The starting design is a 72-residue helical minibinder aimed at a DUF2487 family protein from Thermoactinomycetaceae. How it sits on that target is uncertain, because it does not settle into any reliable modelled position. All structures and effects described here are computed predictions, and real binding may differ.

Target sequence: MRLSSLDQEDWIRWAPYVDTLLLPLYRVRITGKQPDLEEARRVREVAARVERELTGRLLLLPAIPYAAADPGSLLRYVESVAEEVKGDFHHFFLLAPEAYRTWLEPGIDGEGEWLFLPGETDSEPEEQATKISDEIVTRWNENSEE

Starting binder sequence: PSPDAREAIALIVKSAEEGLKPRDLRAARRLIRRIGGERGKRIVMAYARRNGLDEDEIRFIFNIAYYAKRPN

In silico complex, binder last:
Amino acid sequence: MRLSSLDQEDWIRWAPYVDTLLLPLYRVRITGKQPDLEEARRVREVAARVERELTGRLLLLPAIPYAAADPGSLLRYVESVAEEVKGDFHHFFLLAPEAYRTWLEPGIDGEGEWLFLPGETDSEPEEQATKISDEIVTRWNENSEE
Amino acid sequence: PSPDAREAIALIVKSAEEGLKPRDLRAARRLIRRIGGERGKRIVMAYARRNGLDEDEIRFIFNIAYYAKRPN
Repeated sequence: MRLSSLDQEDWIRWAPYVDTLLLPLYRVRITGKQPDLEEARRVREVAARVERELTGRLLLLPAIPYAAADPGSLLRYVESVAEEVKGDFHHFFLLAPEAYRTWLEPGIDGEGEWLFLPGETDSEPEEQATKISDEIVTRWNENSEE
Repeated sequence: PSPDAREAIALIVKSAEEGLKPRDLRAARRLIRRIGGERGKRIVMAYARRNGLDEDEIRFIFNIAYYAKRPN
């Protein structure tokens, strides 16, 4: 399910089954008025495909277009969201390009569950989405005592 | 398809037509677990394609049955 397309009646009907949030993010680098639009499109496209595959248990939030050079405010926001939703959601996943790992590393050991797009291949968005979806399912199964 | 797969399909299709009921979802979940989740999904989605069902709706109901934790 996608938050941007839900109405109140749909949410009430399906909320008991949804326990996973997916929050995509990408950097917006405005310097020289040349943002990396392809990276933004890829993050959004992979997130949309993951949501389609895992619809019913996963709620896709609109992506964050983060424009500041320092990750501090982003990491504080992520921590605040994780704390806010932990009573209602078992998983809060953050989806970002692999290249962001080093930039985020000072603060990623705390809250949220980071998923990084495979960054080193000519992989199609479908393959990236399959890998991300499989990781999410793995995390779901780790929490399930069948 | 196996008898378990036929019954799982029937429960999922029933849920699409009549609405989601916890009893039906639990029964479908047990059958899909015996089949295997990935195999069950392939079988159910292949049935939906062959029979012209709404694949997005069928995928949604499968995911509710198989992946969801019990609602609180």

Can I order Arg33Asp, in the binder's second helix, without worrying about losing binding?

Yes, predicted binding holds about steady. Reversing this charge leaves the binder's placement just as uncertain, so neither side chain has contacts to interpret. The swap is not kept.

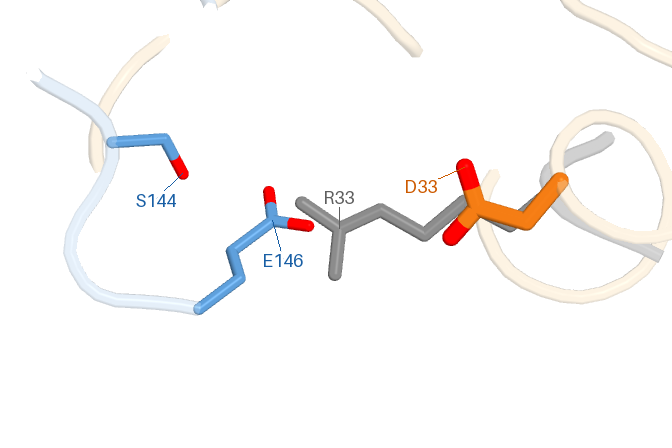
Arg33Asp is shown with the old side chain in gray, the new one in orange, and target residues Ser144 and Glu146 in blue. These views use one predicted model apiece and draw its polar contacts as dashes; the text goes by what most predictions agree on, which may be fewer bonds.

What consequence do Leu25Val in the second helix and Arg59Gly in the fourth have for binding?

Predicted binding becomes weaker than in the starting design, and both swaps are dropped. There are no dependable contacts to explain this, though valine and glycine both favor helices less than the residues they replace.

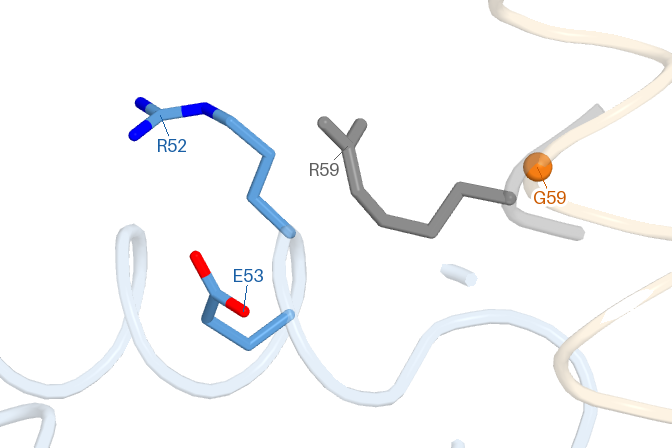
Arg59Gly is shown with target residues Arg52 and Glu53.

True or false: Ala68Trp, in the loop after the binder's fourth helix, changes binding very little from the start?

True, according to the prediction. The much larger side chain still gives the binder no definite place on the target, and alanine stays.

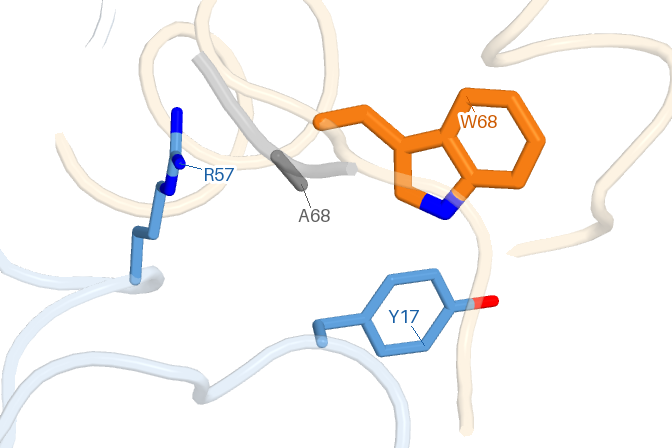
Ala68Trp is shown with target residues Tyr17 and Arg57.

How would binding shift if the starting design took on Glu38Arg in the third helix and Arg70Leu in the tail loop?

It is predicted to strengthen, and this becomes the best design so far. The binder now has a defined position, with its fourth helix against the target. Its Leu70 rests on target Tyr17, while its Arg38 makes no lasting contact. Leucine against an aromatic ring is a plausible gain, but neither swap is tested alone.

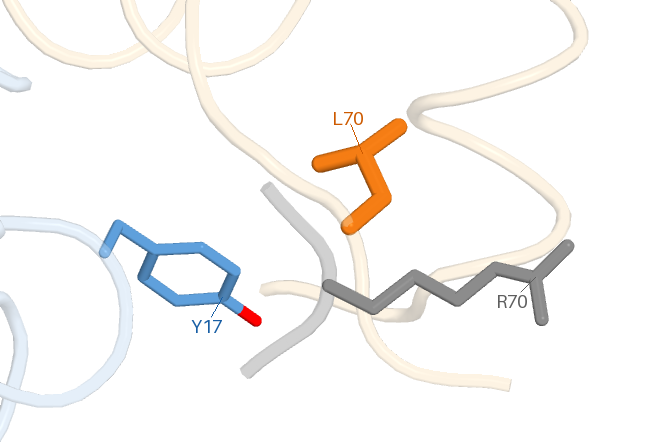
Arg70Leu is shown with target residue Tyr17.

Binder Tyr67, in the fourth helix, nestles against target Leu54, Val137 and Trp140 and makes a backbone hydrogen bond to target Arg57. Real talk, is Tyr67Val bad news for binding?

Yes, predicted binding suffers badly next to the best design so far, and the binder loses its defined position. Valine is probably too short to reach across this hydrophobic patch, and tyrosine stays.

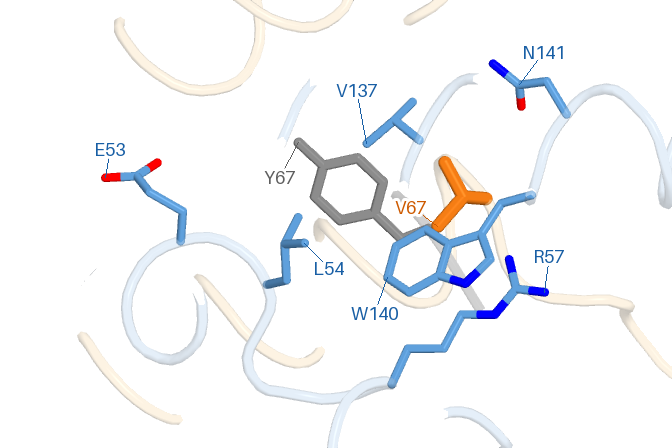
Tyr67Val is shown with target residues including Leu54, Arg57, Val137 and Trp140.

Do Lys41Arg, Phe60Leu and Tyr67Glu improve complementarity at the interface? Beforehand, binder Lys41 in the third helix hydrogen bonds to the backbone of target Glu53, binder Phe60 in the fourth lies against target Trp14 and Thr55, and binder Tyr67 covers its hydrophobic patch.

No, predicted binding worsens greatly, no reliable placement remains, and the design is set aside. A charged glutamate among nonpolar side chains is a likely cost, though the other swaps may contribute.

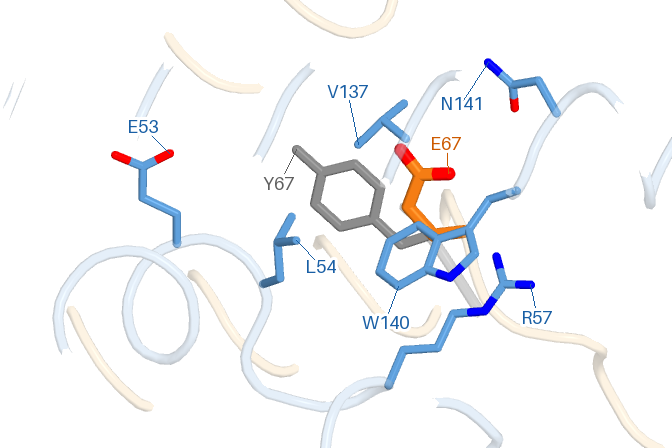
Tyr67Glu is shown with target residues including Leu54, Arg57, Val137 and Trp140.

Can I safely order Leu25Trp, Tyr67Met and Lys69Val together? Besides the tyrosine, they replace binder Leu25, which leans on target Tyr17, and binder Lys69, a tail residue lying against target His90 and near the like charge of target Arg57.

No, binding is expected to drop sharply, and none is kept. The binder's position becomes uncertain. Any relief of charge repulsion may be outweighed by crowding from tryptophan or by loss of the tyrosine ring.

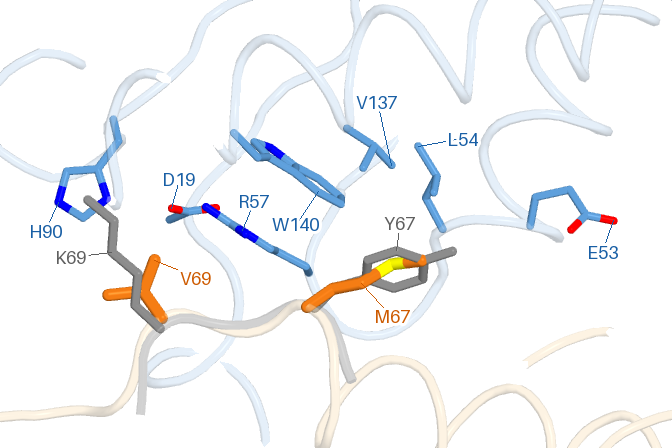
Tyr67Met and Lys69Val are shown with target residues including Leu54, Arg57, His90 and Trp140.

What does Leu20Pro do to binding, given that this leucine, in the loop between the binder's first two helices, touches target Trp14 and Tyr17?

Predicted binding becomes much stronger, making this the best design so far. Proline keeps both contacts and adds target Arg13. Elsewhere, binder Asn63 comes against target Leu54, while binder Glu57 loses its salt bridge to target Arg13. Proline's ring restricts the backbone and may hold the loop in a shape that fits this surface.

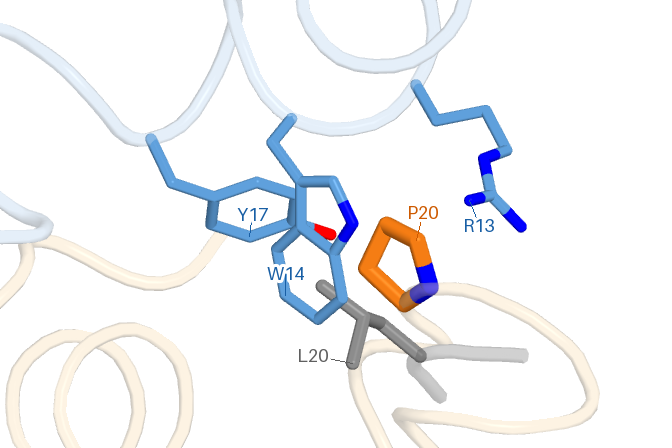
Leu20Pro is shown with target residues Arg13, Trp14 and Tyr17.

True or false: Gly19Val with Tyr67Trp makes little difference to the best design so far? Binder Gly19, in the loop, only grazes target Arg13 and Trp14, while binder Tyr67 still covers target Leu54, Val137 and Trp140.

False; predicted binding deteriorates severely, and both are dropped. Tryptophan keeps the tyrosine's contacts and valine grazes target Arg13, but binder Pro20 comes away from target Arg13 and Tyr17, and binder Asn63 from target Leu54. Valine may distort the loop, or the larger ring may displace the binder.

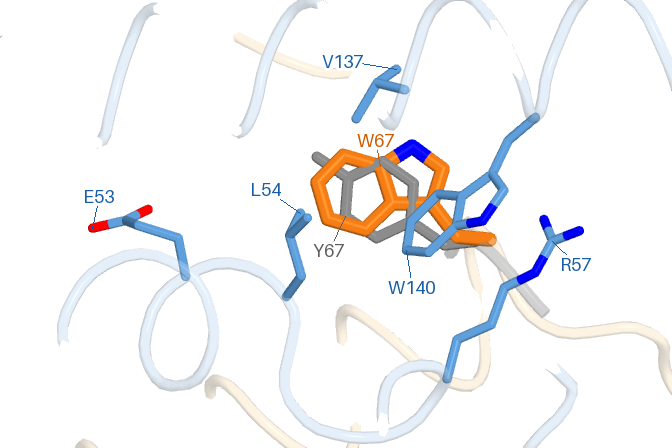
Tyr67Trp is shown with target residues including Leu54, Arg57, Val137 and Trp140.

How would binding shift with Ser15Arg, Ile64Val and Ala68Ser? Binder Ser15 in the first helix brushes target Trp14, binder Ile64 in the fourth sits against target Trp14, Tyr17 and Gly56, and binder Ala68 touches target Arg57.

It is predicted to strengthen, and all three carry forward into the best design so far. In the binder, Arg15 and Val64 keep their predecessors' contacts, while Ser68 hydrogen bonds to the backbone of target Tyr17 and Gly56 and lies against target Tyr17 and Arg57. Binder Tyr67 gains packing with target Arg57, though binder Asn63 leaves target Leu54. Serine's small hydroxyl reaching the target backbone is the likeliest benefit, but the swaps are not separated.

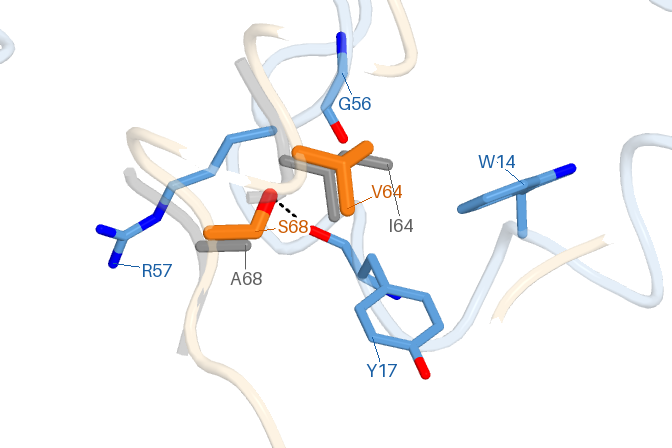
Ile64Val and Ala68Ser are shown with target residues Trp14, Tyr17, Gly56 and Arg57.

Frankly, are Glu18Phe and Phe60Asp bad news? Binder Glu18 in the first helix just reaches target Arg13, while binder Phe60 spans target Trp14, Val18, Thr55 and Gly56.

Yes, predicted binding suffers greatly, and neither is kept. The new phenylalanine only skims target Arg13. Aspartate touches target Trp14 and hydrogen bonds to target Thr55 but gives up the other contacts, and binder Ser68 loses its bond to target Gly56. A polar bond probably cannot repay the lost hydrophobic packing.

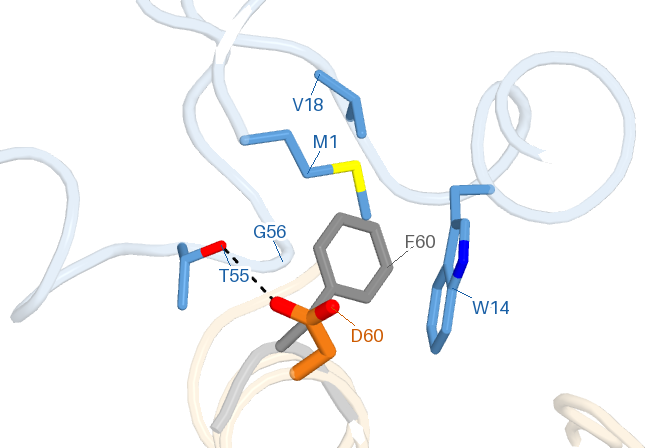
Phe60Asp is shown with target residues including Trp14, Val18, Thr55 and Gly56.

Do Glu18Gln and Pro22Phe improve the fit at the interface's edge, where binder Glu18 brushes target Arg13 and binder Pro22, in the second helix, brushes target Tyr17?

No, predicted binding worsens, and the pair is dropped. Both new residues make the same glancing contacts as before, so the contacts do not explain the loss.

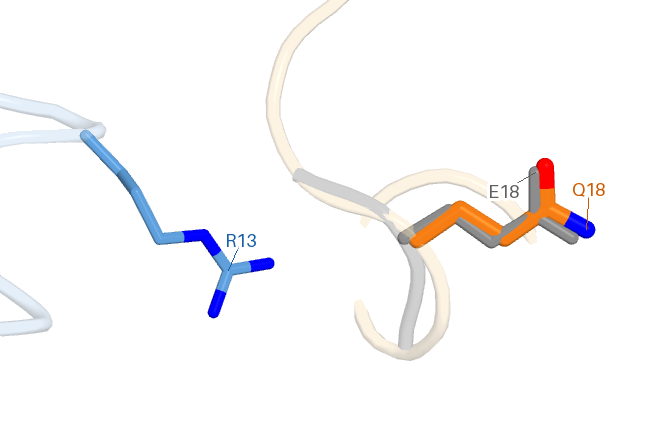
Glu18Gln is shown with target residue Arg13.

Can I order Glu18Asp, Phe60Ser and Ile61Lys without risking binding? They alter the light touch on target Arg13, the phenylalanine's broad contact, and the packing of binder Ile61, in the fourth helix, against target Trp14.

No, binding is expected to fall steeply, and none is kept. Aspartate still skims target Arg13, serine and lysine both meet target Trp14, and serine hydrogen bonds to target Thr55. However, contact with target Val18 and Gly56 is lost at position 60, and among other shifts binder Tyr67 leaves target Leu54. Polar side chains probably cover this surface poorly.

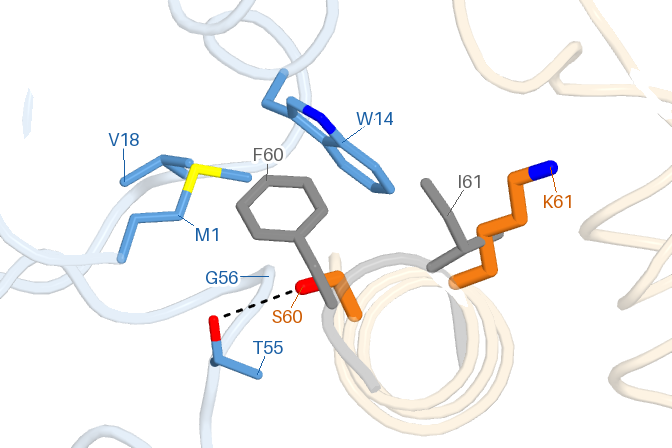
Phe60Ser and Ile61Lys are shown with target residues including Trp14, Val18, Thr55 and Gly56.

What consequence does Leu25Arg have, given that the leucine rests against target Tyr17?

Predicted binding becomes far weaker, and the binder no longer takes a dependable position. This lone swap suggests that the site suits a compact nonpolar side chain better than a long, charged one. Leucine stays.

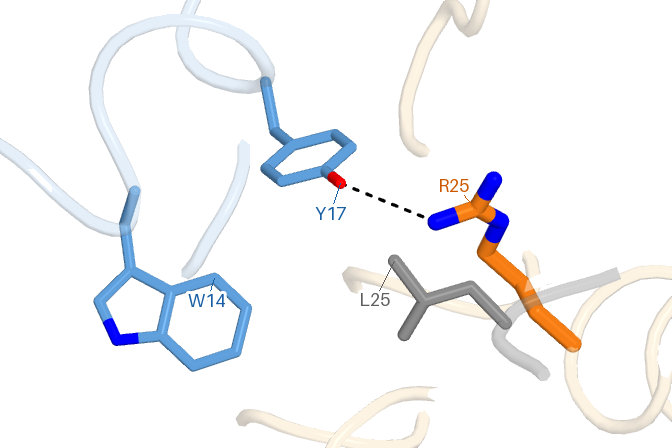
Leu25Arg is shown with target residues Trp14 and Tyr17.

True or false: Arg59Ile, replacing a side chain that lies along target Arg52 and Thr55, changes binding very little?

True, as modelled, and the best design so far stays as it is. Isoleucine scarcely reaches those residues, and binder Lys41 loses its salt bridge to target Glu53. These contacts may contribute little, or removing a positive charge near target Arg52 may offset their loss.

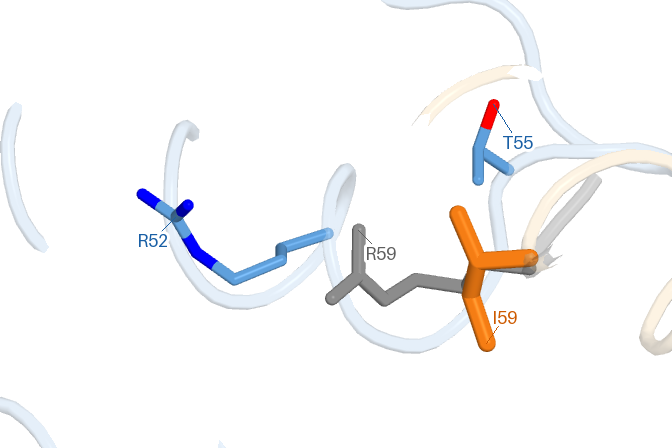
Arg59Ile is shown with target residues Arg52 and Thr55.

How would binding move with Pro20Leu, Phe60Ile and Val64Ile, which replace three binder residues gathered around target Trp14?

It is predicted to weaken, and the design is set aside. In the binder, Leu20 misses target Arg13, Ile60 misses target Val18 and Gly56, and Ile64 keeps valine's contacts. Binder Ser68 loses its bond to target Gly56, while binder Glu57 gains a salt bridge to target Arg13 and contact with target Trp14. Reduced packing probably outweighs those gains, though no single swap can be blamed.

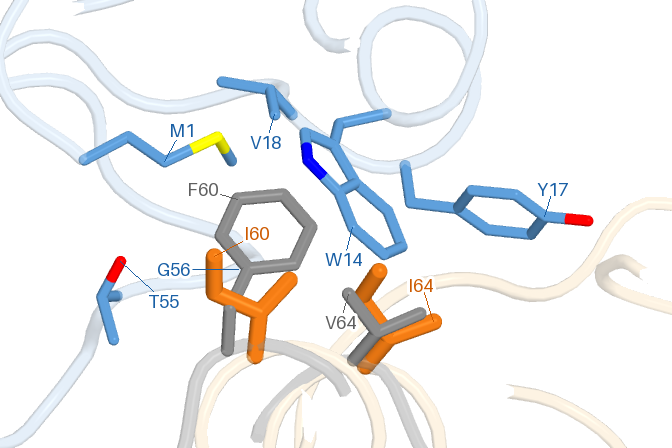
Phe60Ile and Val64Ile are shown with target residues including Trp14, Tyr17, Val18 and Gly56.

Honestly, are Val64Phe, Tyr67Phe and Pro71Gln bad news? Binder Val64 fits against target Trp14, Tyr17 and Gly56, binder Tyr67 against target Leu54, Arg57, Val137 and Trp140, and binder Pro71 in the tail against target Tyr17.

Yes, predicted binding suffers heavily, the placement becomes unreliable, and all three are dropped. Phenylalanine may be too bulky at position 64, but losing the tyrosine's hydroxyl or the proline's stiffness could also matter.

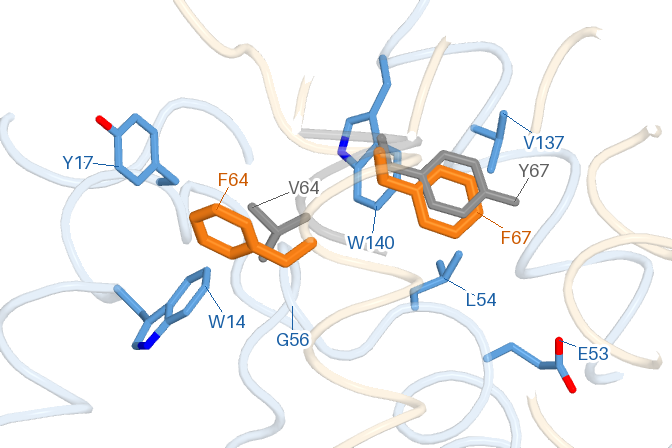
Tyr67Phe and Val64Phe are shown with target residues including Trp14, Tyr17, Leu54 and Trp140.

Do Pro20Leu and Arg23Lys improve complementarity? Binder Pro20 meets target Arg13, Trp14 and Tyr17, while binder Arg23 in the second helix has no consistent partner on the target.

No, predicted binding worsens, and neither is kept. Leucine retains only target Trp14 and the new lysine stays unengaged, although binder Lys69 gains contact with target His90. Losing the proline is the likelier cause.

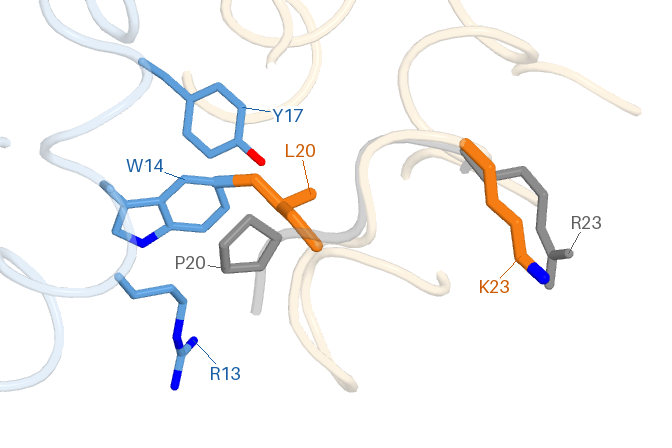
Pro20Leu and Arg23Lys are shown with target residues Arg13, Trp14 and Tyr17.

Can I order Pro20Val, at that same contact with target Arg13, Trp14 and Tyr17, and expect to keep binding?

No, predicted binding drops a great deal, and proline stays. Valine touches target Arg13 and Trp14 but misses target Tyr17, and binder Asn63 loses its packing against target Thr55. Since valine is close to proline in size, the ring's shape and backbone restraint probably matter more than bulk.

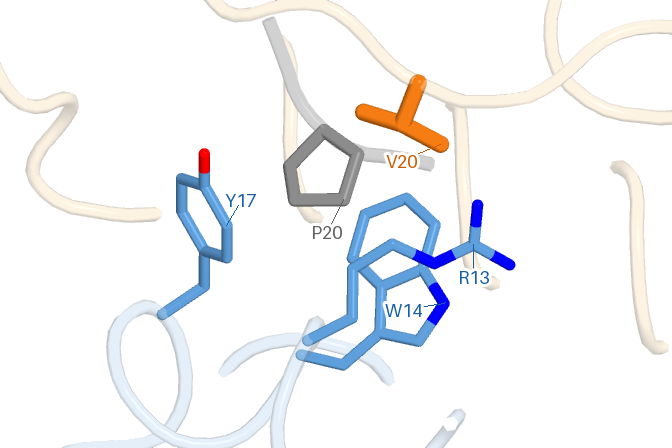
Pro20Val is shown with target residues Arg13, Trp14 and Tyr17.

Which design comes out best overall?

It is the one carrying Ser15Arg, Leu20Pro, Glu38Arg, Ile64Val, Ala68Ser and Arg70Leu. It is predicted to bind far better than the start, with a confidently modelled interface.

Final binder sequence: PSPDAREAIALIVKRAEEGPKPRDLRAARRLIRRIGGRRGKRIVMAYARRNGLDEDEIRFIFNVAYYSKLPN

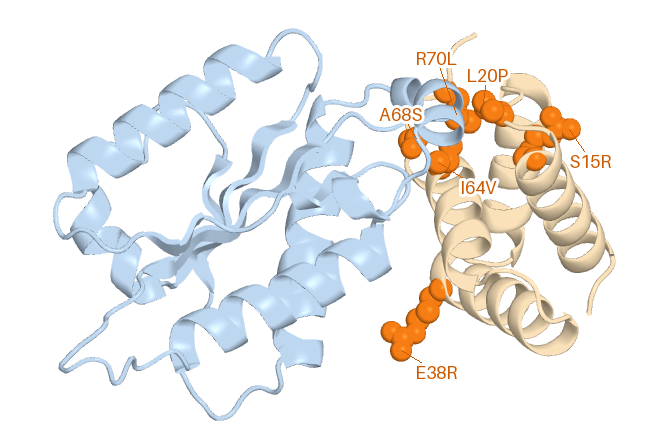
The whole final complex shows the target in pale blue and the binder in pale orange, with side chains that differ from the start as orange spheres.

So what does this target want from a binder?

The predictions favor close nonpolar packing around target Trp14 and Tyr17. The binder supplies it with a rigid Pro20, an aliphatic Leu25, an aromatic Phe60 and a compact Val64, supported by Ile61, Leu70 and Pro71. They also favor tyrosine at binder position 67, against target Leu54, Arg57, Val137 and Trp140. Polar residues fit where they can hydrogen bond to the target's backbone, as binder Lys41, Asn63 and Ser68 do.

The evidence is most direct at binder positions 20, 25 and 67, where single swaps have large predicted effects; the other preferences rest on grouped swaps or contacts alone. The predictions argue against replacing the binder's Pro20 or Tyr67, putting charge at position 25, making positions 60 and 61 polar, and, more tentatively, adding bulk at positions 19 and 64.